Point mutations in an antibody Fv designed against a PhoU-like protein

The target was the phosphate transport system regulatory PhoU-like protein from Lactobacillales.

Target sequence: MLRSQFEEDLEKLHNQFYAMGQEVLSQINRTVRAFVTHDRDLAKEVIEQDAEVNEYELKLEKKSFEIIALQQPVSQDLRTVLTVLKAVSDLERMGDHAVSIAEATIRMKGEERIPAVEEEIKKWDEMLKIS

Starting Fv, numbered sequentially along each chain: VH: QVQLQQSGAELVKPGASVKLSCKASGYTDKLNLIYWVKQRPGQGLEWIGEILSGLGFINFNEKFKSKATLTVDKSSSTAYMQLSSLTSEDSAVYYCTRVYKKDYWGQGTLVTVSA VL: DIQMTQSPASLSVSVGETVTITCRASENVGTSLAWYQQKQGKSPQLLVYAASSLADGVPSRFSGSGSGTQYSLKINSLQSEDFGSYYCQHGNRVPLTFGGGTKLEIK

Co-folded model of the target and the binder:
């Protein structure tokens, strides 16, 4: 069976999405560790890491729009591309919460946990349940 | 004043499973990142994985992902690690430790896998 | 995975000497590096965190240094209670690997 241009493009899109997912998971793991150990330098690395996540988001959005514009998928094929776009948005929000926790870690005074950080973690947990 | 009390030594047969416990005293509602560490006799330390007790996030060393299962019971402030399909390579002392600004280690649990 | 290469594997030294143990990371771990001491038959204990910060109650004869991929633990004026095994561990990303350890023995 010959592989269509749409199937090739969709496979590339999924591979890039997987790479973005791995980067966001890395942000999550590292931001939690930075917070609980009060590691300001690790927190700064998480914030800097966000540039890579943003780059993935831009690439994925551009590719998704190009597929829609050039190949005009319909019905289930269109829903497949739109599902990737929604998932990219969800990953970006998870990354934003990881960065917010990292920023709070840098500003933390003393050993107390900040209620605002706990709320960010809770919002984050709710997003994981939806996805 | 935080202390980690681990369950007692285990003598088990190959192929069995064992569930180790690590009880923290003094609190239940705080965010805790708990590590598990393996040390075979006369050898170094291996990081097995971690569990974030408040949210249940679990991360593993890939080497142990199919061997170990991590859980926590917040009501009893107890973390658990289950080791499955035991072999002689699993004979070791297993430590739990609580990651916080200060270092809190359990006393270790010796697991001996013997026919 | 980030590999931690620790050297030397063992040292035989006398009380009063100065000892340096090194740890090399295969990738940049910044300051997310800890040193642990383990006396025979005991749980490990934290000596140094964040590459150079002494944990509470650790004598000032211990010091940690380094950043990036190269780290050292220095023990000045070695005491009899300092013999045992020493491990570095990075905390930069999962898995949080340990170095192979350094066994510090009396002469």
């Amino acid at each position: 069976m010959l592989r269509s241009q749409f199937e090739e493009d969709l496979e590339k899109l999924h591979n890039q999405f997987y790479a973005m997912g791995q980067e966001v998971l890395s942000q999550i793991n590292r931001t939690v560790r930075a917070f609980v150990t009060h590691d300001r330098d690790l927190a700064k690395e998480v914030i800097e890491q966000d540039a890579e996540v943003n780059e993935y988001e831009l690439k994925l959005e551009k590719k998704s729009f190009e597929i829609i514009a050039l190949q005009q998928p319909v019905s289930q094929d269109l829903r497949t591309v739109l599902t990737v776009l929604k998932a990219v948005s969800d990953l970006e929000r998870m990354g934003d919460h990881a960065v917010s926790i990292a920023e709070a870690t840098i500003r933390m005074k003393g050993e107390e946990r900040i209620p605002a950080v706990e709320e960010e973690i809770k919002k984050w947990d709710e997003m994981l349940k939806i996805s | 004043q935080v202390q980690l009390q681990q369950s007692g030594a285990e003598l088990v047969k190959p192929g069995a499973s064992v569930k180790l416990s690590c009880k923290a005293s003094g609190y239940t509602d705080k965010l805790n990142l708990i590590y598990w560490v393996k040390q075979r006799p006369g050898q170094g330390l291996e990081w097995i994985g971690e569990i974030l007790s408040g949210l249940g996030f679990i991360n593993f060393n890939e080497k142990f992902k199919s061997k170990a299962t991590l859980t926590v019971d917040k009501s009893s402030s107890t973390a658990y690690m289950q080791l499955s399909s035991l072999t002689s390579e699993d004979s070791a002392v297993y430590y739990c430790t609580r990651v916080y600004k200060k270092d809190y280690w359990g006393q270790g649990t010796l697991v001996t896998v013997s026919a | 995975d980030i590999q931690m290469t620790q050297s030397p594997a063992s040292l035989s030294v006398s009380v009063g000497e100065t000892v340096t143990i090194t740890c090399r990371a295969s990738e940049n771990v910044g300051t997310s590096l800890a040193w642990y001491q383990q006396k025979q038959g005991k749980s490990p204990q934290l000596l140094v965190y964040a590459a150079s910060s002494l944990a509470d109650g650790v004598p000032s004869r211990f010091s940690g240094s380094g950043s990036g991929t190269q780290y050292s633990l220095k023990i000045n004026s070695l005491q009899s209670e300092d013999f045992g095994s020493y491990y570095c561990q990075h905390g930069n990303r999962v898995p949080l690997t340990f170095g192979g350890g350094t066994k510090l023995e009396i002469k």

All structures and binding effects described here were computed, and none was measured.

Round 1. The heavy-chain V99->W variant was predicted to bind the target less well than the starting design, which remained the incumbent. In CDR-H3, V99 had rested against T37, a helical residue of the target. The variant could not be placed with confidence, so its contacts were unknown. A plausible reading was that compact valine fitted against the helix in a space too small for an indole ring.

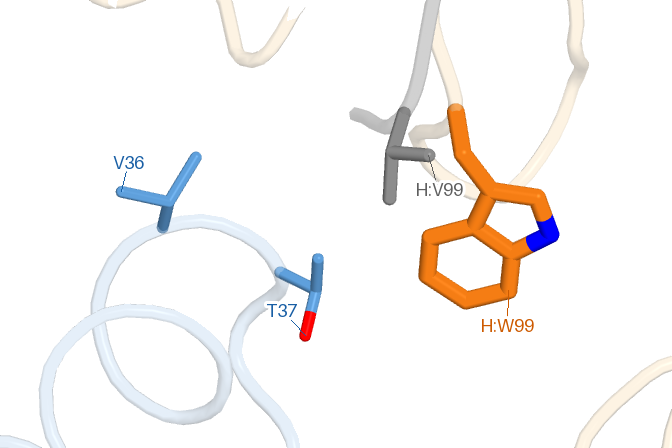
Heavy-chain V99->W beside target V36 and T37, with the old side chain in gray, the new one in orange and target residues in blue. Throughout, dashed lines are the polar contacts of just the one model drawn; some don't hold up in repeat predictions, and the text doesn't count them.

Round 2. Heavy-chain Y35->W was classed by the prediction as affinity-reducing. This CDR-H1 tyrosine had only grazed target R33, and no reliable binding geometry emerged with tryptophan. So slight a contact did not explain the loss, although the larger ring may have disturbed the neighbouring binder residues that held the arginine.

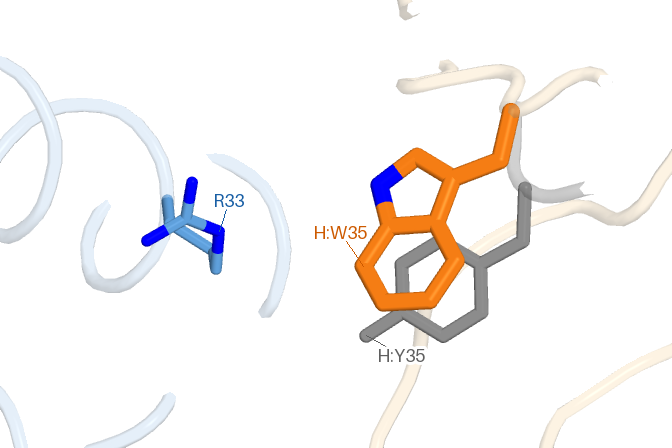
Heavy-chain Y35->W, shown with target R33.

Round 3. Heavy-chain N32->G was flagged in the modelling as probably binding more loosely than the incumbent. N32, also in CDR-H1, had been only just within reach of R113 on a target loop, and the placement of the variant was uncertain. The contacts again offered little explanation. Because glycine removes the side chain and frees the backbone, the cost may have lain in a less well-ordered CDR.

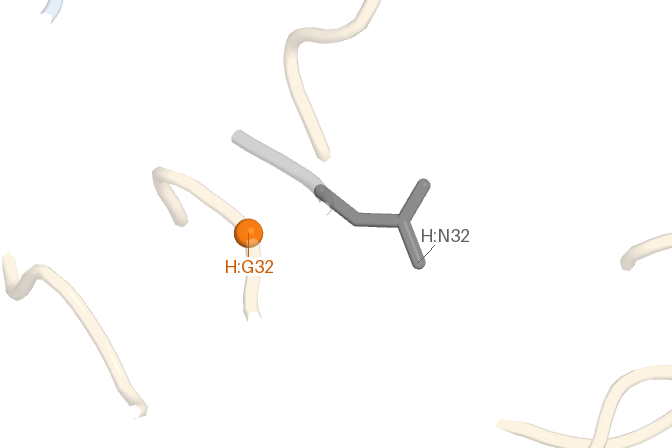
Heavy-chain N32->G, with no target residue near enough to be drawn.

Round 4. Introducing heavy-chain E50->V was expected to leave the Fv a weaker binder. E50 in CDR-H2 had formed a salt bridge with target R33, against which heavy-chain L33 and light-chain L96 also lay. This arrangement suits arginine, offering a counter-charge for its tip and nonpolar surface for the rest of the side chain. The variant gave no dependable model of the complex, but valine cannot form a salt bridge and presumably left that charge without its partner.

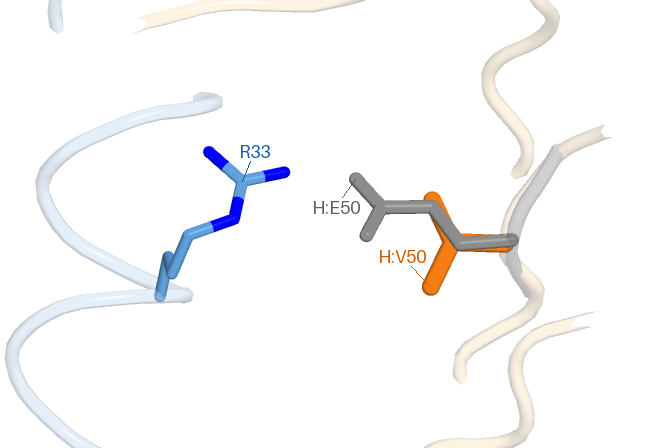
Heavy-chain E50->V near target R33, with the variant superimposed on the incumbent's pose.

Round 5. With light-chain N92->L, predicted affinity slipped. N92 in CDR-L3 had hydrogen-bonded to target R30 and E45, and had also made a backbone hydrogen bond to R30. An amide can both accept from arginine and donate to glutamate, whereas a leucine side chain, though similar in size, can do neither. Where the leucine sat was unresolved, but the loss of this polar bridge was the likely cause.

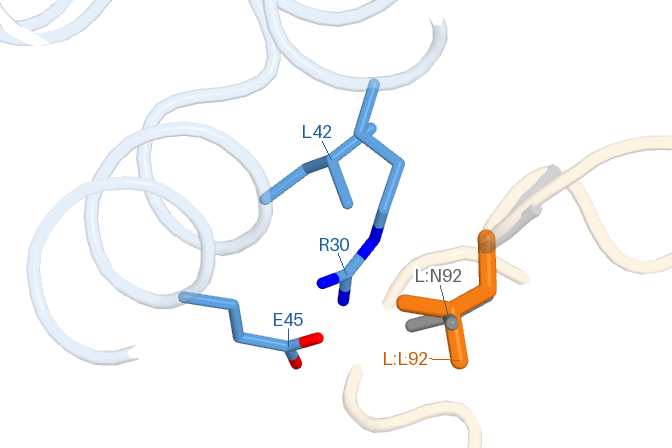
Light-chain N92->L overlaid on the incumbent's pose, among target R30, L42 and E45.

Round 6. The light-chain L96->Y variant was computed to bind worse than the incumbent. L96 in CDR-L3 had supplied part of the nonpolar surface around target R33. Aromatic rings often stack favourably on arginine, yet no convincing bound arrangement was found here. Tyrosine may have been too long and rigid for the space that leucine had occupied.

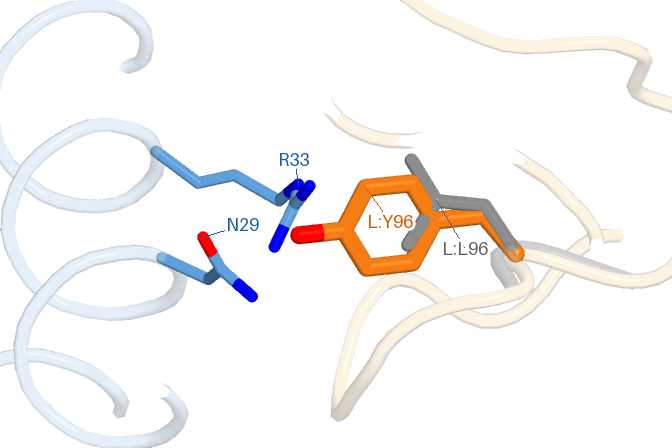
Light-chain L96->Y with target N29 and R33, drawn in the incumbent's pose.

Round 7. The prediction marked heavy-chain L52->F as lowering affinity. In CDR-H2, L52 had made a hydrophobic contact with V32 on a target helix, while the contacts of the phenylalanine could not be established. Since the mutation kept the position nonpolar, the extra bulk or flat shape of the ring seemed the more probable difficulty.

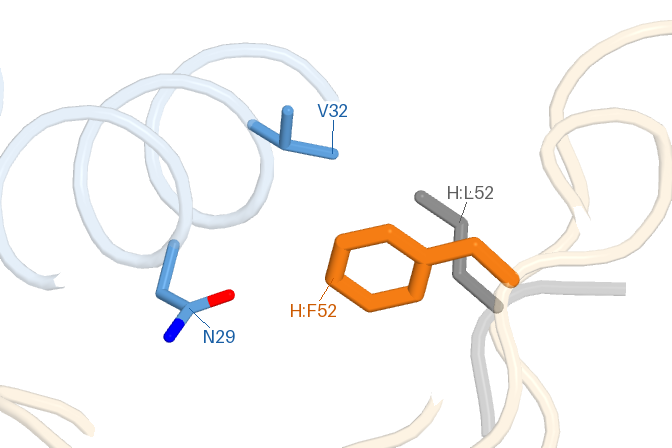
Heavy-chain L52->F beside target N29 and V32.

Round 8. Light-chain S32->D was modelled as probably giving a looser complex. The CDR-L1 serine had formed a hydrogen bond with D39 in a target loop, and the variant had no well-defined binding mode. Aspartate lacks the donor hydroxyl and would bring a negative charge towards an acidic patch comprising target D39 and D41. Either effect could have contributed.

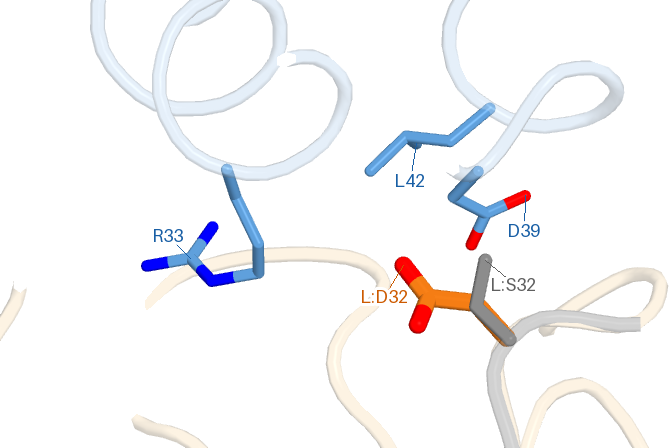
Light-chain S32->D superimposed on the incumbent's pose, with target R33, D39 and L42.

Round 9. The heavy-chain L55->I exchange left the Fv a weaker predicted binder. L55 in CDR-H2 had lain against target I121, but the isoleucine could not be located reliably. The two residues are isomers, so size and hydrophobicity were unlikely explanations. Branching closer to the backbone may have altered either the loop conformation or the fit against the target helix.

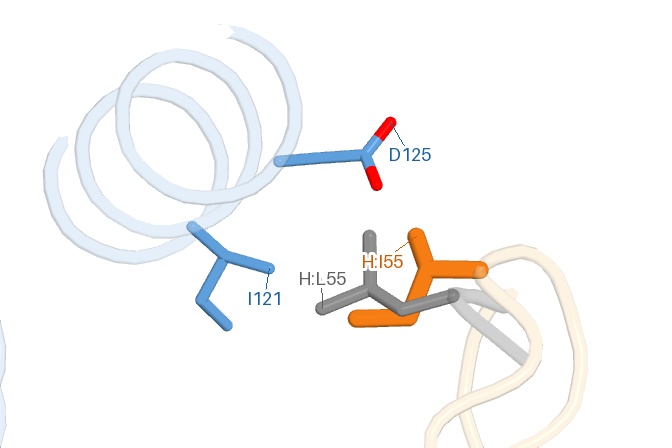
Heavy-chain L55->I near target I121 and D125, overlaid on the incumbent's pose.

Round 10. When light-chain S32->A was made, computed affinity fell, and the starting design was still the incumbent. Alanine removed the hydroxyl that had bonded to target D39, and no trustworthy complex was obtained. Unlike aspartate in round 8, it added neither charge nor bulk. The simplest account of both results was that the serine hydroxyl was useful in the starting interface.

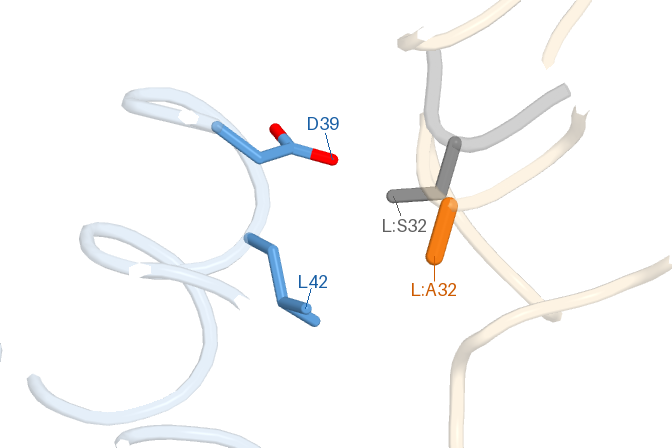
Light-chain S32->A, shown with target D39 and L42.

Round 11. The heavy-chain K101->E variant was predicted to bind the target better, and it became the incumbent. K101 in CDR-H3 had lain against target E111 and formed a salt bridge with it. The glutamate instead engaged another target loop residue, H38, through packing and a hydrogen bond. Elsewhere, heavy-chain L55 lost contact with target I121, as did light-chain V94 with target N29. Histidine can donate a hydrogen bond to a carboxylate, which may have made this pairing a better fit for the loop. The contacts alone did not show why it outweighed the losses.

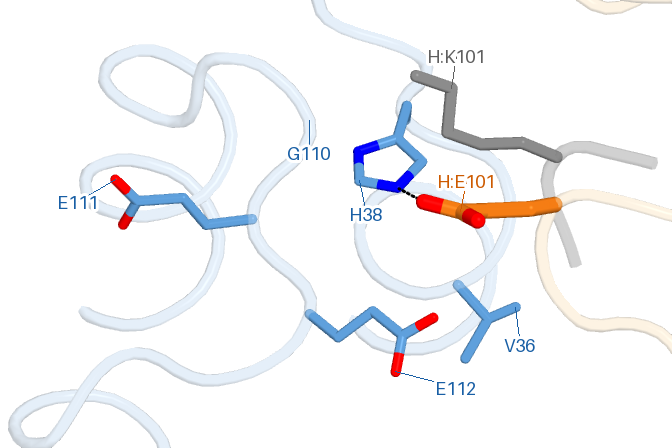
Heavy-chain K101->E among target V36, H38, G110, E111 and E112.

Round 12. Light-chain G30->K, added to the design carrying heavy-chain E101, was classed as sharply reducing predicted affinity and was not kept. The CDR-L1 glycine had made only glancing contact with target E45. Lysine might in principle have paired with that glutamate, but the variant could not be positioned with any certainty. The site may have lacked room for a long side chain or needed a backbone conformation peculiar to glycine. Repulsion from nearby target R30 was also possible.

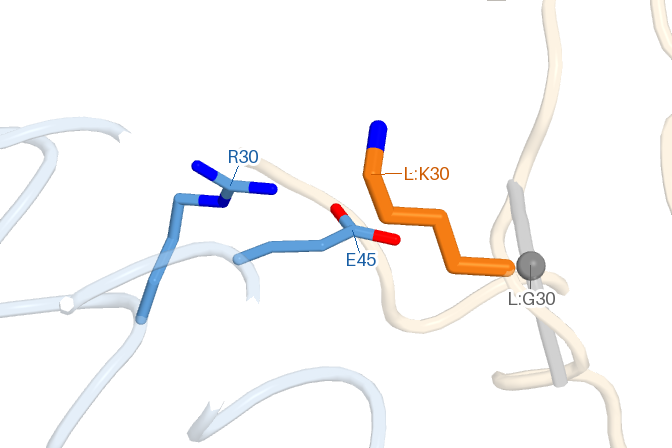
Light-chain G30->K with target R30 and E45, drawn in the incumbent's pose.

Round 13. Light-chain G91->S was flagged in the modelling as probably binding more tightly than the incumbent, and it was carried forward with heavy-chain E101. Glycine and serine alike only brushed target R33 and L42 from this CDR-L3 position, so the local contacts did not account for the gain. The differences appeared elsewhere. Heavy-chain K30 gained a salt bridge with target E111, heavy-chain L31 settled against target E118, and heavy-chain L55 recovered its contact with target I121. Light-chain S32 meanwhile lost its hydrogen bond to target D39, which suggested that the bond was dispensable in this setting. Serine may have stiffened CDR-L3 and shifted the seating of the whole Fv.

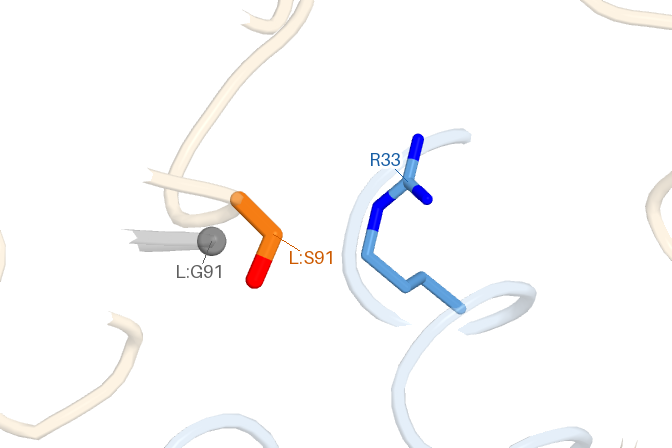
Light-chain G91->S beside target R33.

Round 14. Introducing light-chain G30->K, now alongside heavy-chain E101 and light-chain S91, was expected to leave the Fv a far weaker binder, and the incumbent stood. G30 had still been in marginal contact with target E45, and the lysine variant again yielded no credible placement. A large loss in both backgrounds pointed to a problem with lysine at this site, though it did not distinguish among bulk, charge and backbone geometry.

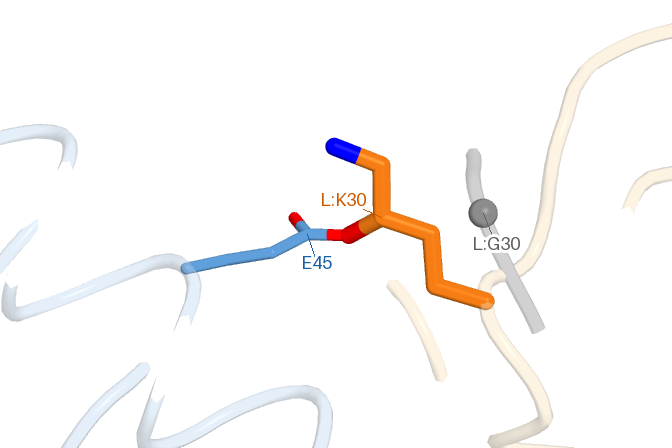
Light-chain G30->K, shown with target E45.

The best design overall combined heavy-chain K101->E with light-chain G91->S. It was predicted to bind far better than the starting Fv, and its interface was modelled with moderate confidence.

Final sequence: VH: QVQLQQSGAELVKPGASVKLSCKASGYTDKLNLIYWVKQRPGQGLEWIGEILSGLGFINFNEKFKSKATLTVDKSSSTAYMQLSSLTSEDSAVYYCTRVYEKDYWGQGTLVTVSA VL: DIQMTQSPASLSVSVGETVTITCRASENVGTSLAWYQQKQGKSPQLLVYAASSLADGVPSRFSGSGSGTQYSLKINSLQSEDFGSYYCQHSNRVPLTFGGGTKLEIK

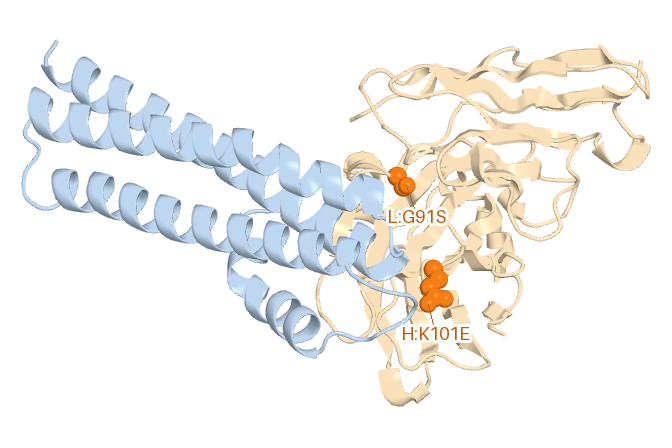
The final complex, with the target in pale blue, the binder in pale orange and the side chains introduced by heavy-chain K101->E and light-chain G91->S as orange spheres.

Taken together, the predictions favoured a binder that met the target's charged helical surface with matching polar groups. Target R33 was best served by an acid at heavy-chain position 50, with heavy-chain L33 alongside, and target R30 and E45 by an amide at light-chain position 92. The final model also had hydrogen bonds from heavy-chain N59 to target N29, light-chain T31 to target D41 and light-chain R93 to target S26, although these binder positions were never varied. Nonpolar packing came from heavy-chain F57 on target I28, N29 and L128, heavy-chain L55 on target I121 and K122, heavy-chain L31 on target E118, and light-chain V94 on target N29.

Facing the target's loops, glutamate was preferred to lysine at heavy-chain position 101. In the final model it lay against target H38 and close to the like charge of target E111, which was paired with heavy-chain K30. Serine was preferred to glycine at light-chain position 91, apparently for indirect reasons. The predictions disfavoured larger aromatic residues at heavy-chain positions 35, 52 and 99 and light-chain position 96, as well as isoleucine at heavy-chain position 55. They also argued against glycine at heavy-chain position 32, against aspartate or alanine at light-chain position 32 in the starting background, and most strongly against replacing light-chain G30 with lysine.